The target was an MmcQ/YjbR family DNA-binding protein from Humibacillus sp. DSM 29435, with the sequence: MKLDQVTEHLSALEGVHQREQGGLLRWTVRGRLVARQLDDDALVIRSGFTEREALIAEHPETFTVAPRFEAHMMVVVELGSASSAAVRGALDAAWSLQTQGRA

The starting binder was a nanobody, numbered sequentially along its chain: QVQLVESGGGSVQAGGSLRLSCAASGYTSSRAIRAWFRQAPGKGDERVAVILRRTGYTNYADSVKGRFTISQDNAKNTVYLQMNSLKPEDTALYYCASGDEDADDPEDINWGQGTQVTVSS

Predicted starting complex, target first:
């Protein structure tokens, strides 16, 4: 999956704002993180711990948890090996998580 | 910054139980995430359990499910790890960690110094 496809998907989600910080893209809704770049080839996506476990189990080629993020509510995406459908699903879930009951 | 102090470690025979405590001092967000990690000799760090202060949601490593329970006393800013049916493989230095639901940087996590747990056959 390519970064342009990620950008296109997120831009279609209601209330999502894109910013660039230090040459890396960042997407928020209601001031809360949905996703951001780690580098040119990787993202982190906001994800609950149970969802993260399920994503990694179902799509180990797409999702991982880096040791440095084990205590964060996030999952790492490797774009080069990513299933586009799985990433889009995870982005939608992150948007729902960040808009749910949090006005 | 929050400071974390672990206690309750020690030596126990296999099949025994221990209860670890992690007391926090300083500011603690209502959105805090508290976790227990462990590092066994010759192995990498493992996140054993996590709890969200706001909701009480918990999640466990497969290696400890059904045996360990994380809990919290928010009035005391303390989290606990009840460890039952201990095995020699549970021998490790256990660390407490404090983050936040909105944290997205490894430097946002505060770590305790750890407490040793030793389980003998």
């Amino acid at each position: 999956m390519k970064l342009d496809q990620v950008t296109e998907h997120l831009s279609a989600l209601e209330g999502v704002h894109q910013r660039e910080q230090g040459g890396l893209l960042r997407w928020t809704v209601r001031g809360r993180l949905v996703a951001r770049q780690l580098d040119d080839d990787a993202l982190v996506i906001r994800s609950g711990f149970t969802e993260r476990e399920a994503l990694i189990a179902e799509h180990p080629e797409t999702f991982t948890v880096a040791p440095r993020f084990e205590a964060h509510m996030m999952v790492v995406v490797e774009l080069g090996s990513a299933s586009s459908a799985a990433v889009r699903g995870a982005l939608d879930a992150a948007w729902s998580l960040q808009t749910q009951g949090r006005a | 910054q929050v400071q974390l102090v672990e206690s309750g470690g020690g030596s126990v025979q296999a099949g025994g139980s221990l209860r670890l405590s992690c007391a926090a001092s300083g500011y603690t967000s209502s959105r805090a995430i508290r976790a227990w990690f462990r590092q066994a000799p010759g192995k990498g760090d493992e996140r054993v359990a996590v709890i969200l202060r706001r909701t009480g949601y918990t999640n466990y490593a497969d290696s400890v499910k059904g045996r360990f329970t994380i809990s919290q006393d928010n009035a005391k800013n303390t989290v606990y790890l009840q460890m039952n049916s201990l095995k020699p493989e549970d021998t490790a230095l256990y660390y407490c960690a404090s983050g936040d639901e909105d944290a997205d940087d490894p430097e946002d996590i505060n770590w305790g110094q750890g407490t040793q747990v030793t389980v003998s056959s």

All structures were modelled, and every effect on binding was predicted from them rather than measured.

If R54F+D102L+P106A was made, the binder was predicted to bind far worse. Binder D102 had formed a salt bridge with target R32, which leucine cannot do, and binder P106 had rested against target R68 and F69. No reliable pose emerged, and the three effects could not be separated.

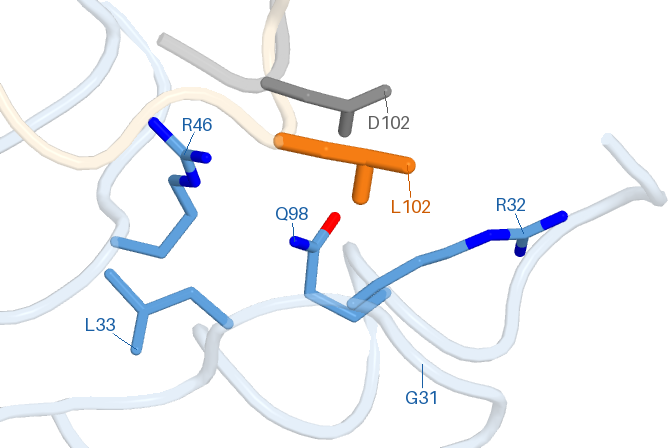
D102L, with the old side chain in gray, the new in orange, and target residues including R32, L33 and R46 in blue. Only one of the repeated predictions is pictured each time, with dashes for its possible hydrogen bonds; a bond that most other predictions lack is treated as absent in the text.

The prediction for Y57F+D104G+I109R was a large loss of binding. Binder Y57 had hydrogen-bonded to target T50, D104 had paired with target R26 and R36, and I109 had touched target H72. The variant could not be placed with confidence, but removing an acid and adding an arginine plausibly suited this arginine-rich site poorly.

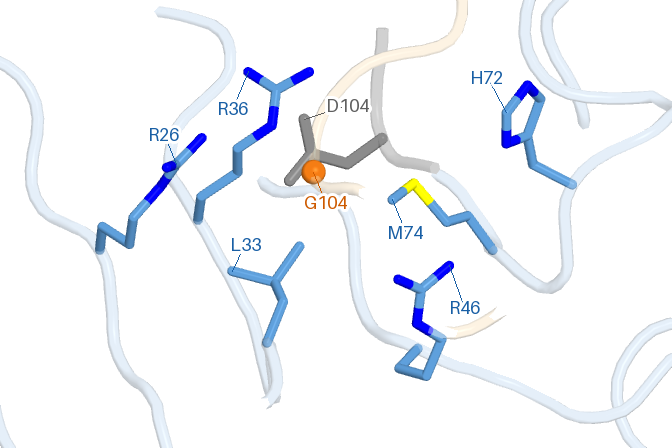
D104G, with target R26, L33, R36 and M74.

Taken alone, I109V was expected to bind less tightly than the running best. The shorter CDR3 side chain still reached target H72, while target F49 exchanged contact with binder L52 for binder R47. These shifts did not clearly explain the loss.

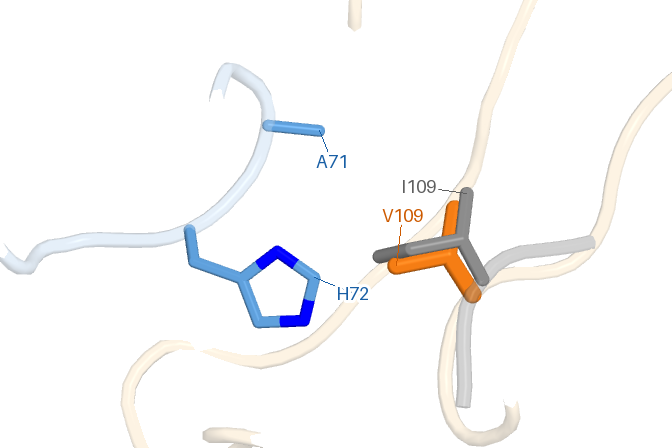
I109V, with target A71 and H72.

When R34M+R54A+A103S was introduced, predicted binding declined sharply. Binder R34 had made no consistent contact, R54 had lain near the like-charged target R102, and binder A103 had bonded to target R46 through its backbone. Without a dependable new pose, the cause remained unclear.

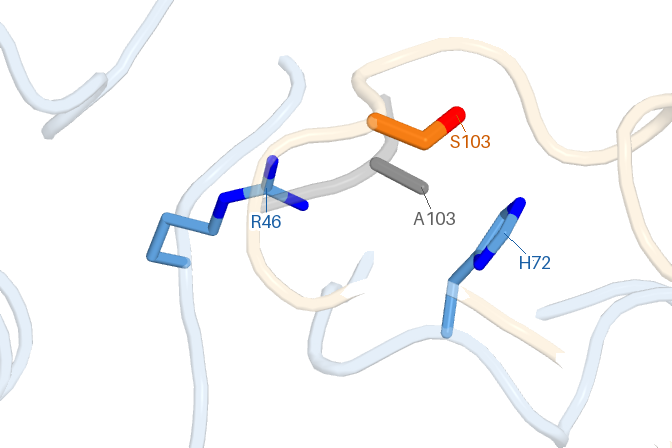
A103S, with target R46 and H72.

V50I+R54V+D102L read as a probable large loss in computed affinity. Binder V50 had lain against target F49, and the variant had no trustworthy pose. Leucine again removed the acid facing target R32, a plausible but unisolated cause.

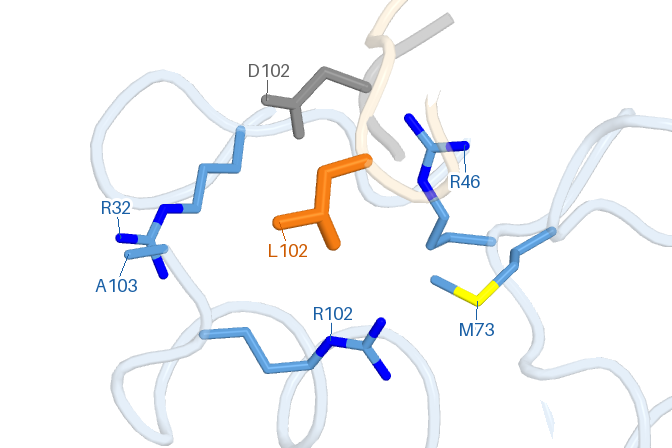
D102L, with target R32, R46, M73 and R102.

For R54Y+A103W+P106V, binding was expected to fall steeply. Tryptophan may have crowded the CDR3 backbone at target R46, and replacing proline may have loosened the loop beside target R68 and F69, although the pose was too uncertain to check either idea.

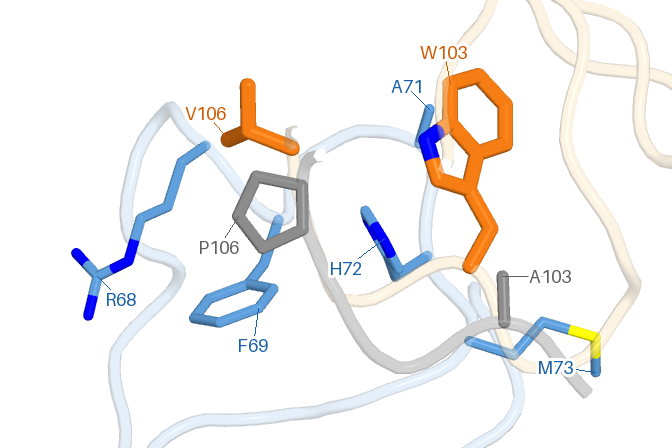
A103W+P106V laid onto the earlier design's pose, with target R68, F69, H72 and M73.

If D104E was made, the binder was predicted to bind far better. Glutamate kept the salt bridges to target R26 and R36 and the contact with L33, but no longer touched target M74. Neighbouring binder D105 gained a salt bridge to target R36, suggesting that the extra methylene let CDR3 settle more favorably against the arginines. This variant became the running best.

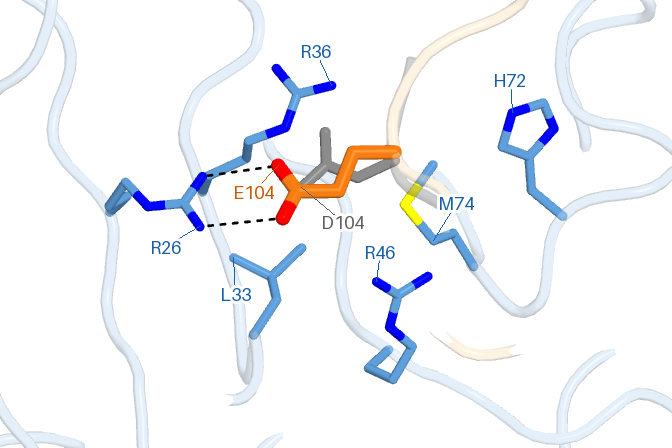
D104E, with target R26, L33, R36 and M74.

The computed verdict on R54S+T55D+D105Y was a gain in binding. Target R102, previously only grazed by binder R54, now formed a hydrogen bond with binder S54 and salt bridges with D55 and E101. Binder Y105 lay against target R36 in place of the former salt bridge and kept the backbone bond to target H72. Better charge matching around R102 probably helped, though no substitution was isolated. All three were carried forward.

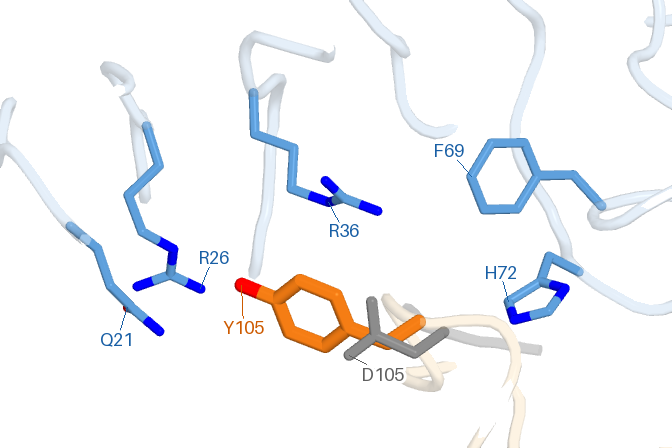
D105Y, with target Q21, R26, R36 and H72.

On its own, R31I was expected to bind much less tightly than the running best. Binder R31, in CDR1, had sat near target R32, so its removal might have relieved repulsion. Isoleucine found no stable partner, however, and binder D55 and E101 lost contact with target R102 and M73, respectively. The cost therefore seemed indirect.

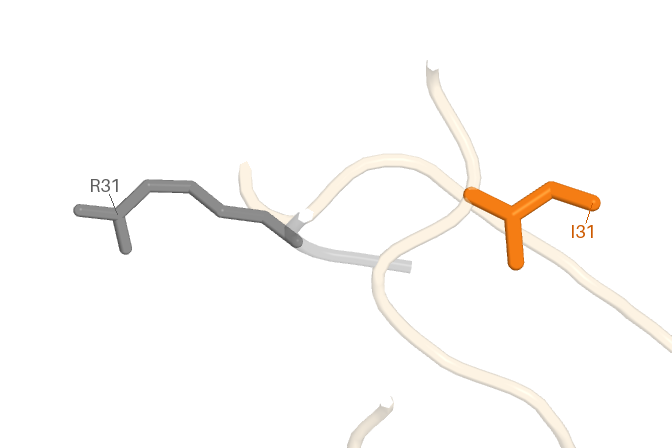
R31I, with the old binder laid onto the new pose and no target residue near enough to draw.

When N59D+P106F+I109P entered the running best, modelled binding declined severely. Binder N59 had hydrogen-bonded to target E53, which an aspartate would probably repel. The other substitutions altered CDR3 residues that had covered target R68, F69, A71 and H72. No convincing complex was obtained.

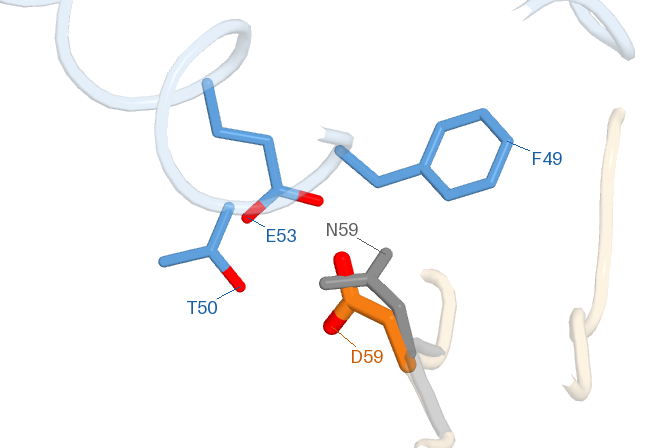
N59D laid onto the earlier design's pose, with target F49, T50 and E53.

The likely reading of A103K was a large loss in predicted affinity. The backbone bond to target R46 survived, and binder E104 gained a salt bridge to that arginine. Farther away, binder Y57 lost its contacts with target F49 and the T50 backbone, and binder R47 its bond to target E70. The lysine may thus have shifted how the binder sat.

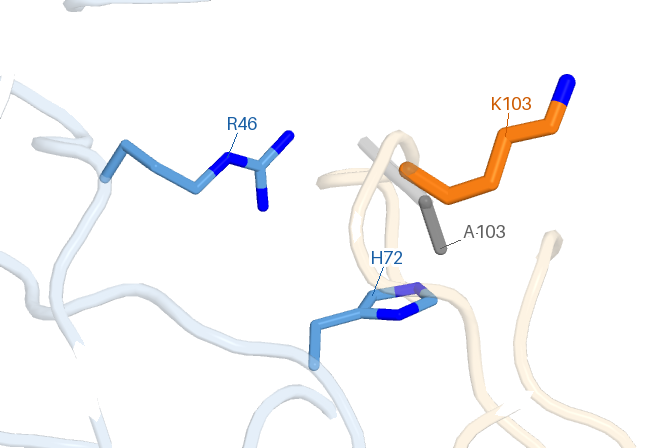
A103K, with target R46 and H72.

For Y57A+A103N+P106T, binding was expected to drop greatly. Alanine removed the ring and hydroxyl with which binder Y57 had engaged target F49 and T50, while threonine replaced the proline beside target R68 and F69. Either could have mattered, but the new pose was unresolved.

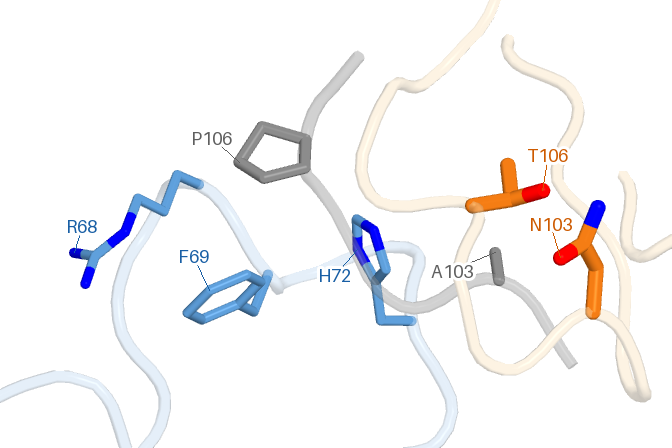
A103N+P106T laid onto the earlier design's pose, with target R68, F69 and H72.

If G99V+A103K+I109V was made, the binder was predicted to bind better. Binder V99 reached target A71, where glycine had made no lasting contact. Binder V109 kept A71 but left target H72, and K103 retained the backbone bond to target R46. A103K and I109V had each been unfavorable alone, the latter in the starting design, so their effects apparently depended on context. The new valine may have compensated, but G99V was never tested singly. This variant became the running best.

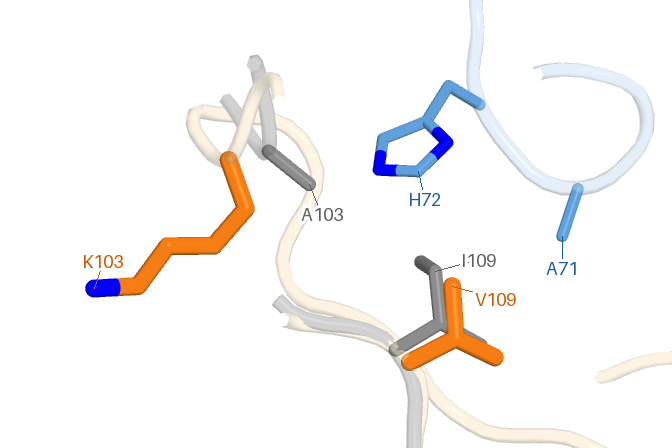
A103K+I109V, with target A71 and H72.

The call for I33V+K103S+V109T was a large predicted loss. The smaller binder V33 kept target F49 but lost M73, and the more polar T109 left target A71. Binder S103 added a hydrogen bond to target H72, but E104 lost its salt bridge to target R36. The new bond apparently could not offset these losses.

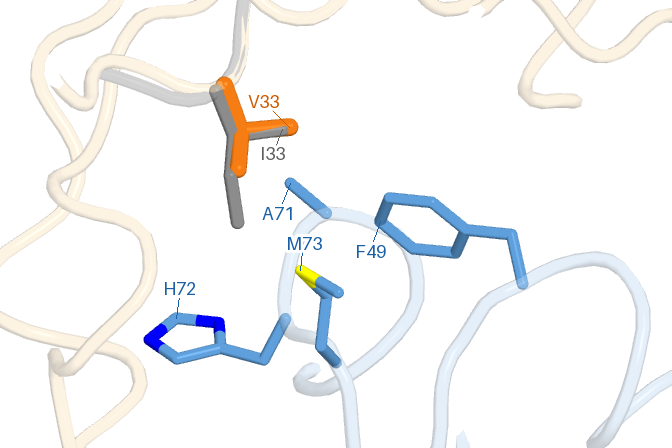
I33V, with target F49, A71, H72 and M73.

Taken as a whole, L52N+S54P+V109I was expected to bind far less tightly than the running best. Binder L52 had leaned on target R102, which S54 by then only brushed; neither replacement held a contact, and the salt bridge from binder D55 disappeared. Binder I109 touched target H72 instead of A71. Release of R102 by CDR2 was a plausible cause.

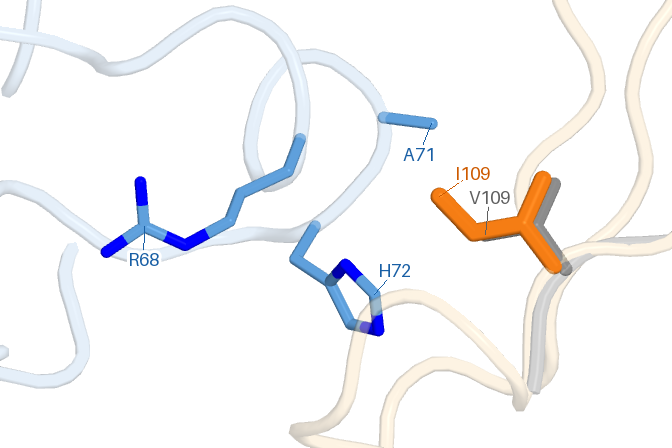
V109I, with target R68, A71 and H72.

When Y57R+N59S+V109A was introduced, computed binding declined steeply. Binder Y57 and N59 had both lain against target F49 and had hydrogen-bonded to target T50 and E53, respectively, whereas all three new residues made only glancing contacts. Binder D55 again lost target R102, and a new salt bridge between binder R47 and target E53 seemed insufficient compensation.

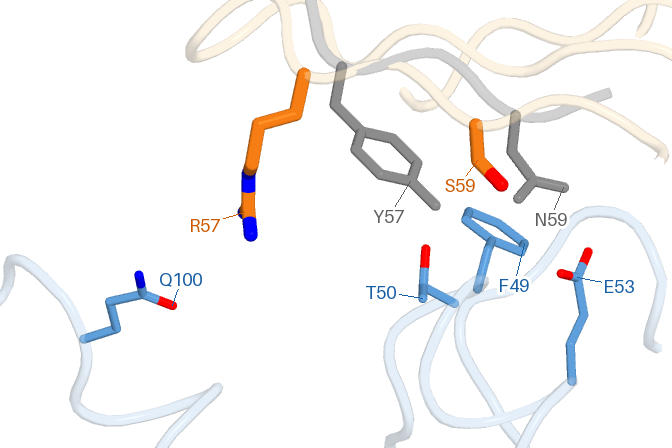
Y57R+N59S, with target F49, T50, E53 and Q100.

R31I+D55S+K103S read as a probable large loss in modelled affinity. Binder S55 lacked the charge that had paired with target R102, and I31 made only marginal contact. Binder S103 again bonded to target H72, but D102 and E104 lost their salt bridges to target R32 and R36, suggesting a broad weakening of charge pairing.

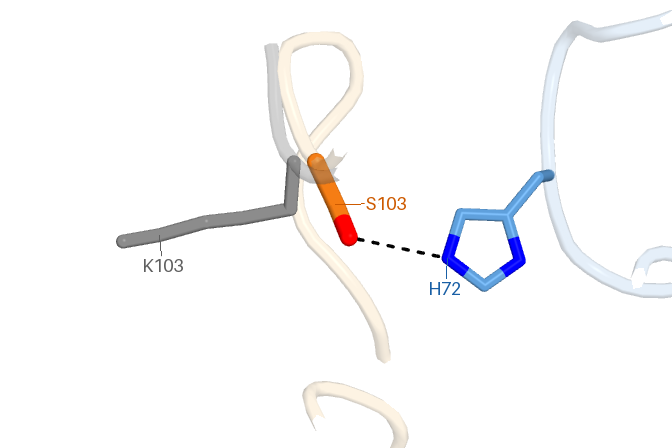
K103S, with target H72.

The best design overall carried R54S+T55D+G99V+A103K+D104E+D105Y+I109V and had a confidently modelled interface. It was predicted to bind far better than the start, and its sequence was: QVQLVESGGGSVQAGGSLRLSCAASGYTSSRAIRAWFRQAPGKGDERVAVILRSDGYTNYADSVKGRFTISQDNAKNTVYLQMNSLKPEDTALYYCASVDEDKEYPEDVNWGQGTQVTVSS

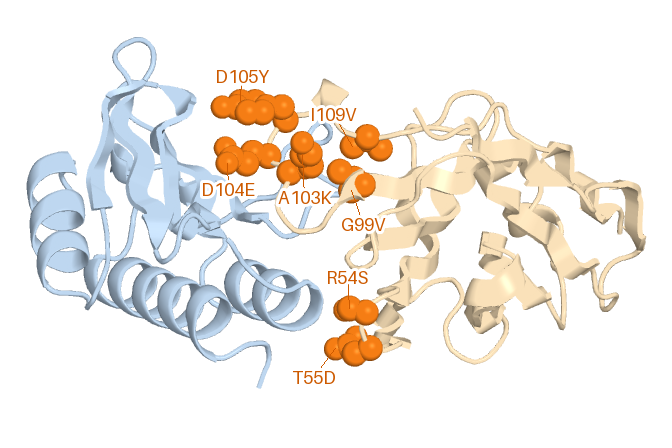
The final complex, with the target in pale blue, the binder in pale orange, and side chains differing from the start as orange spheres.

The predictions favored a binder that met the target's arginines with acids: E104 for target R26 and R36, D102 for target R32, and D55 and E101 for target R102. Reach seemed to matter as well as charge, since glutamate at 104 was the only improvement traced to a single substitution. Binder positions 102 to 105 also supplied backbone hydrogen bonds, with Y105 lying against target R36.

The favored design also covered the target's nonpolar surface. Binder I33, V50 and Y57 surrounded target F49, with Y57 and the neutral N59 bonding to target T50 and E53. Binder F37, V99 and V109 enclosed target A71, and P106 met target R68 and F69. The predictions disfavored R31I, despite the nearby like charge, and A103K without its accompanying valines. They also disfavored variants that removed the acids at binder positions 55, 102 or 104, or replaced Y57 or P106, although those changes were only examined in combinations.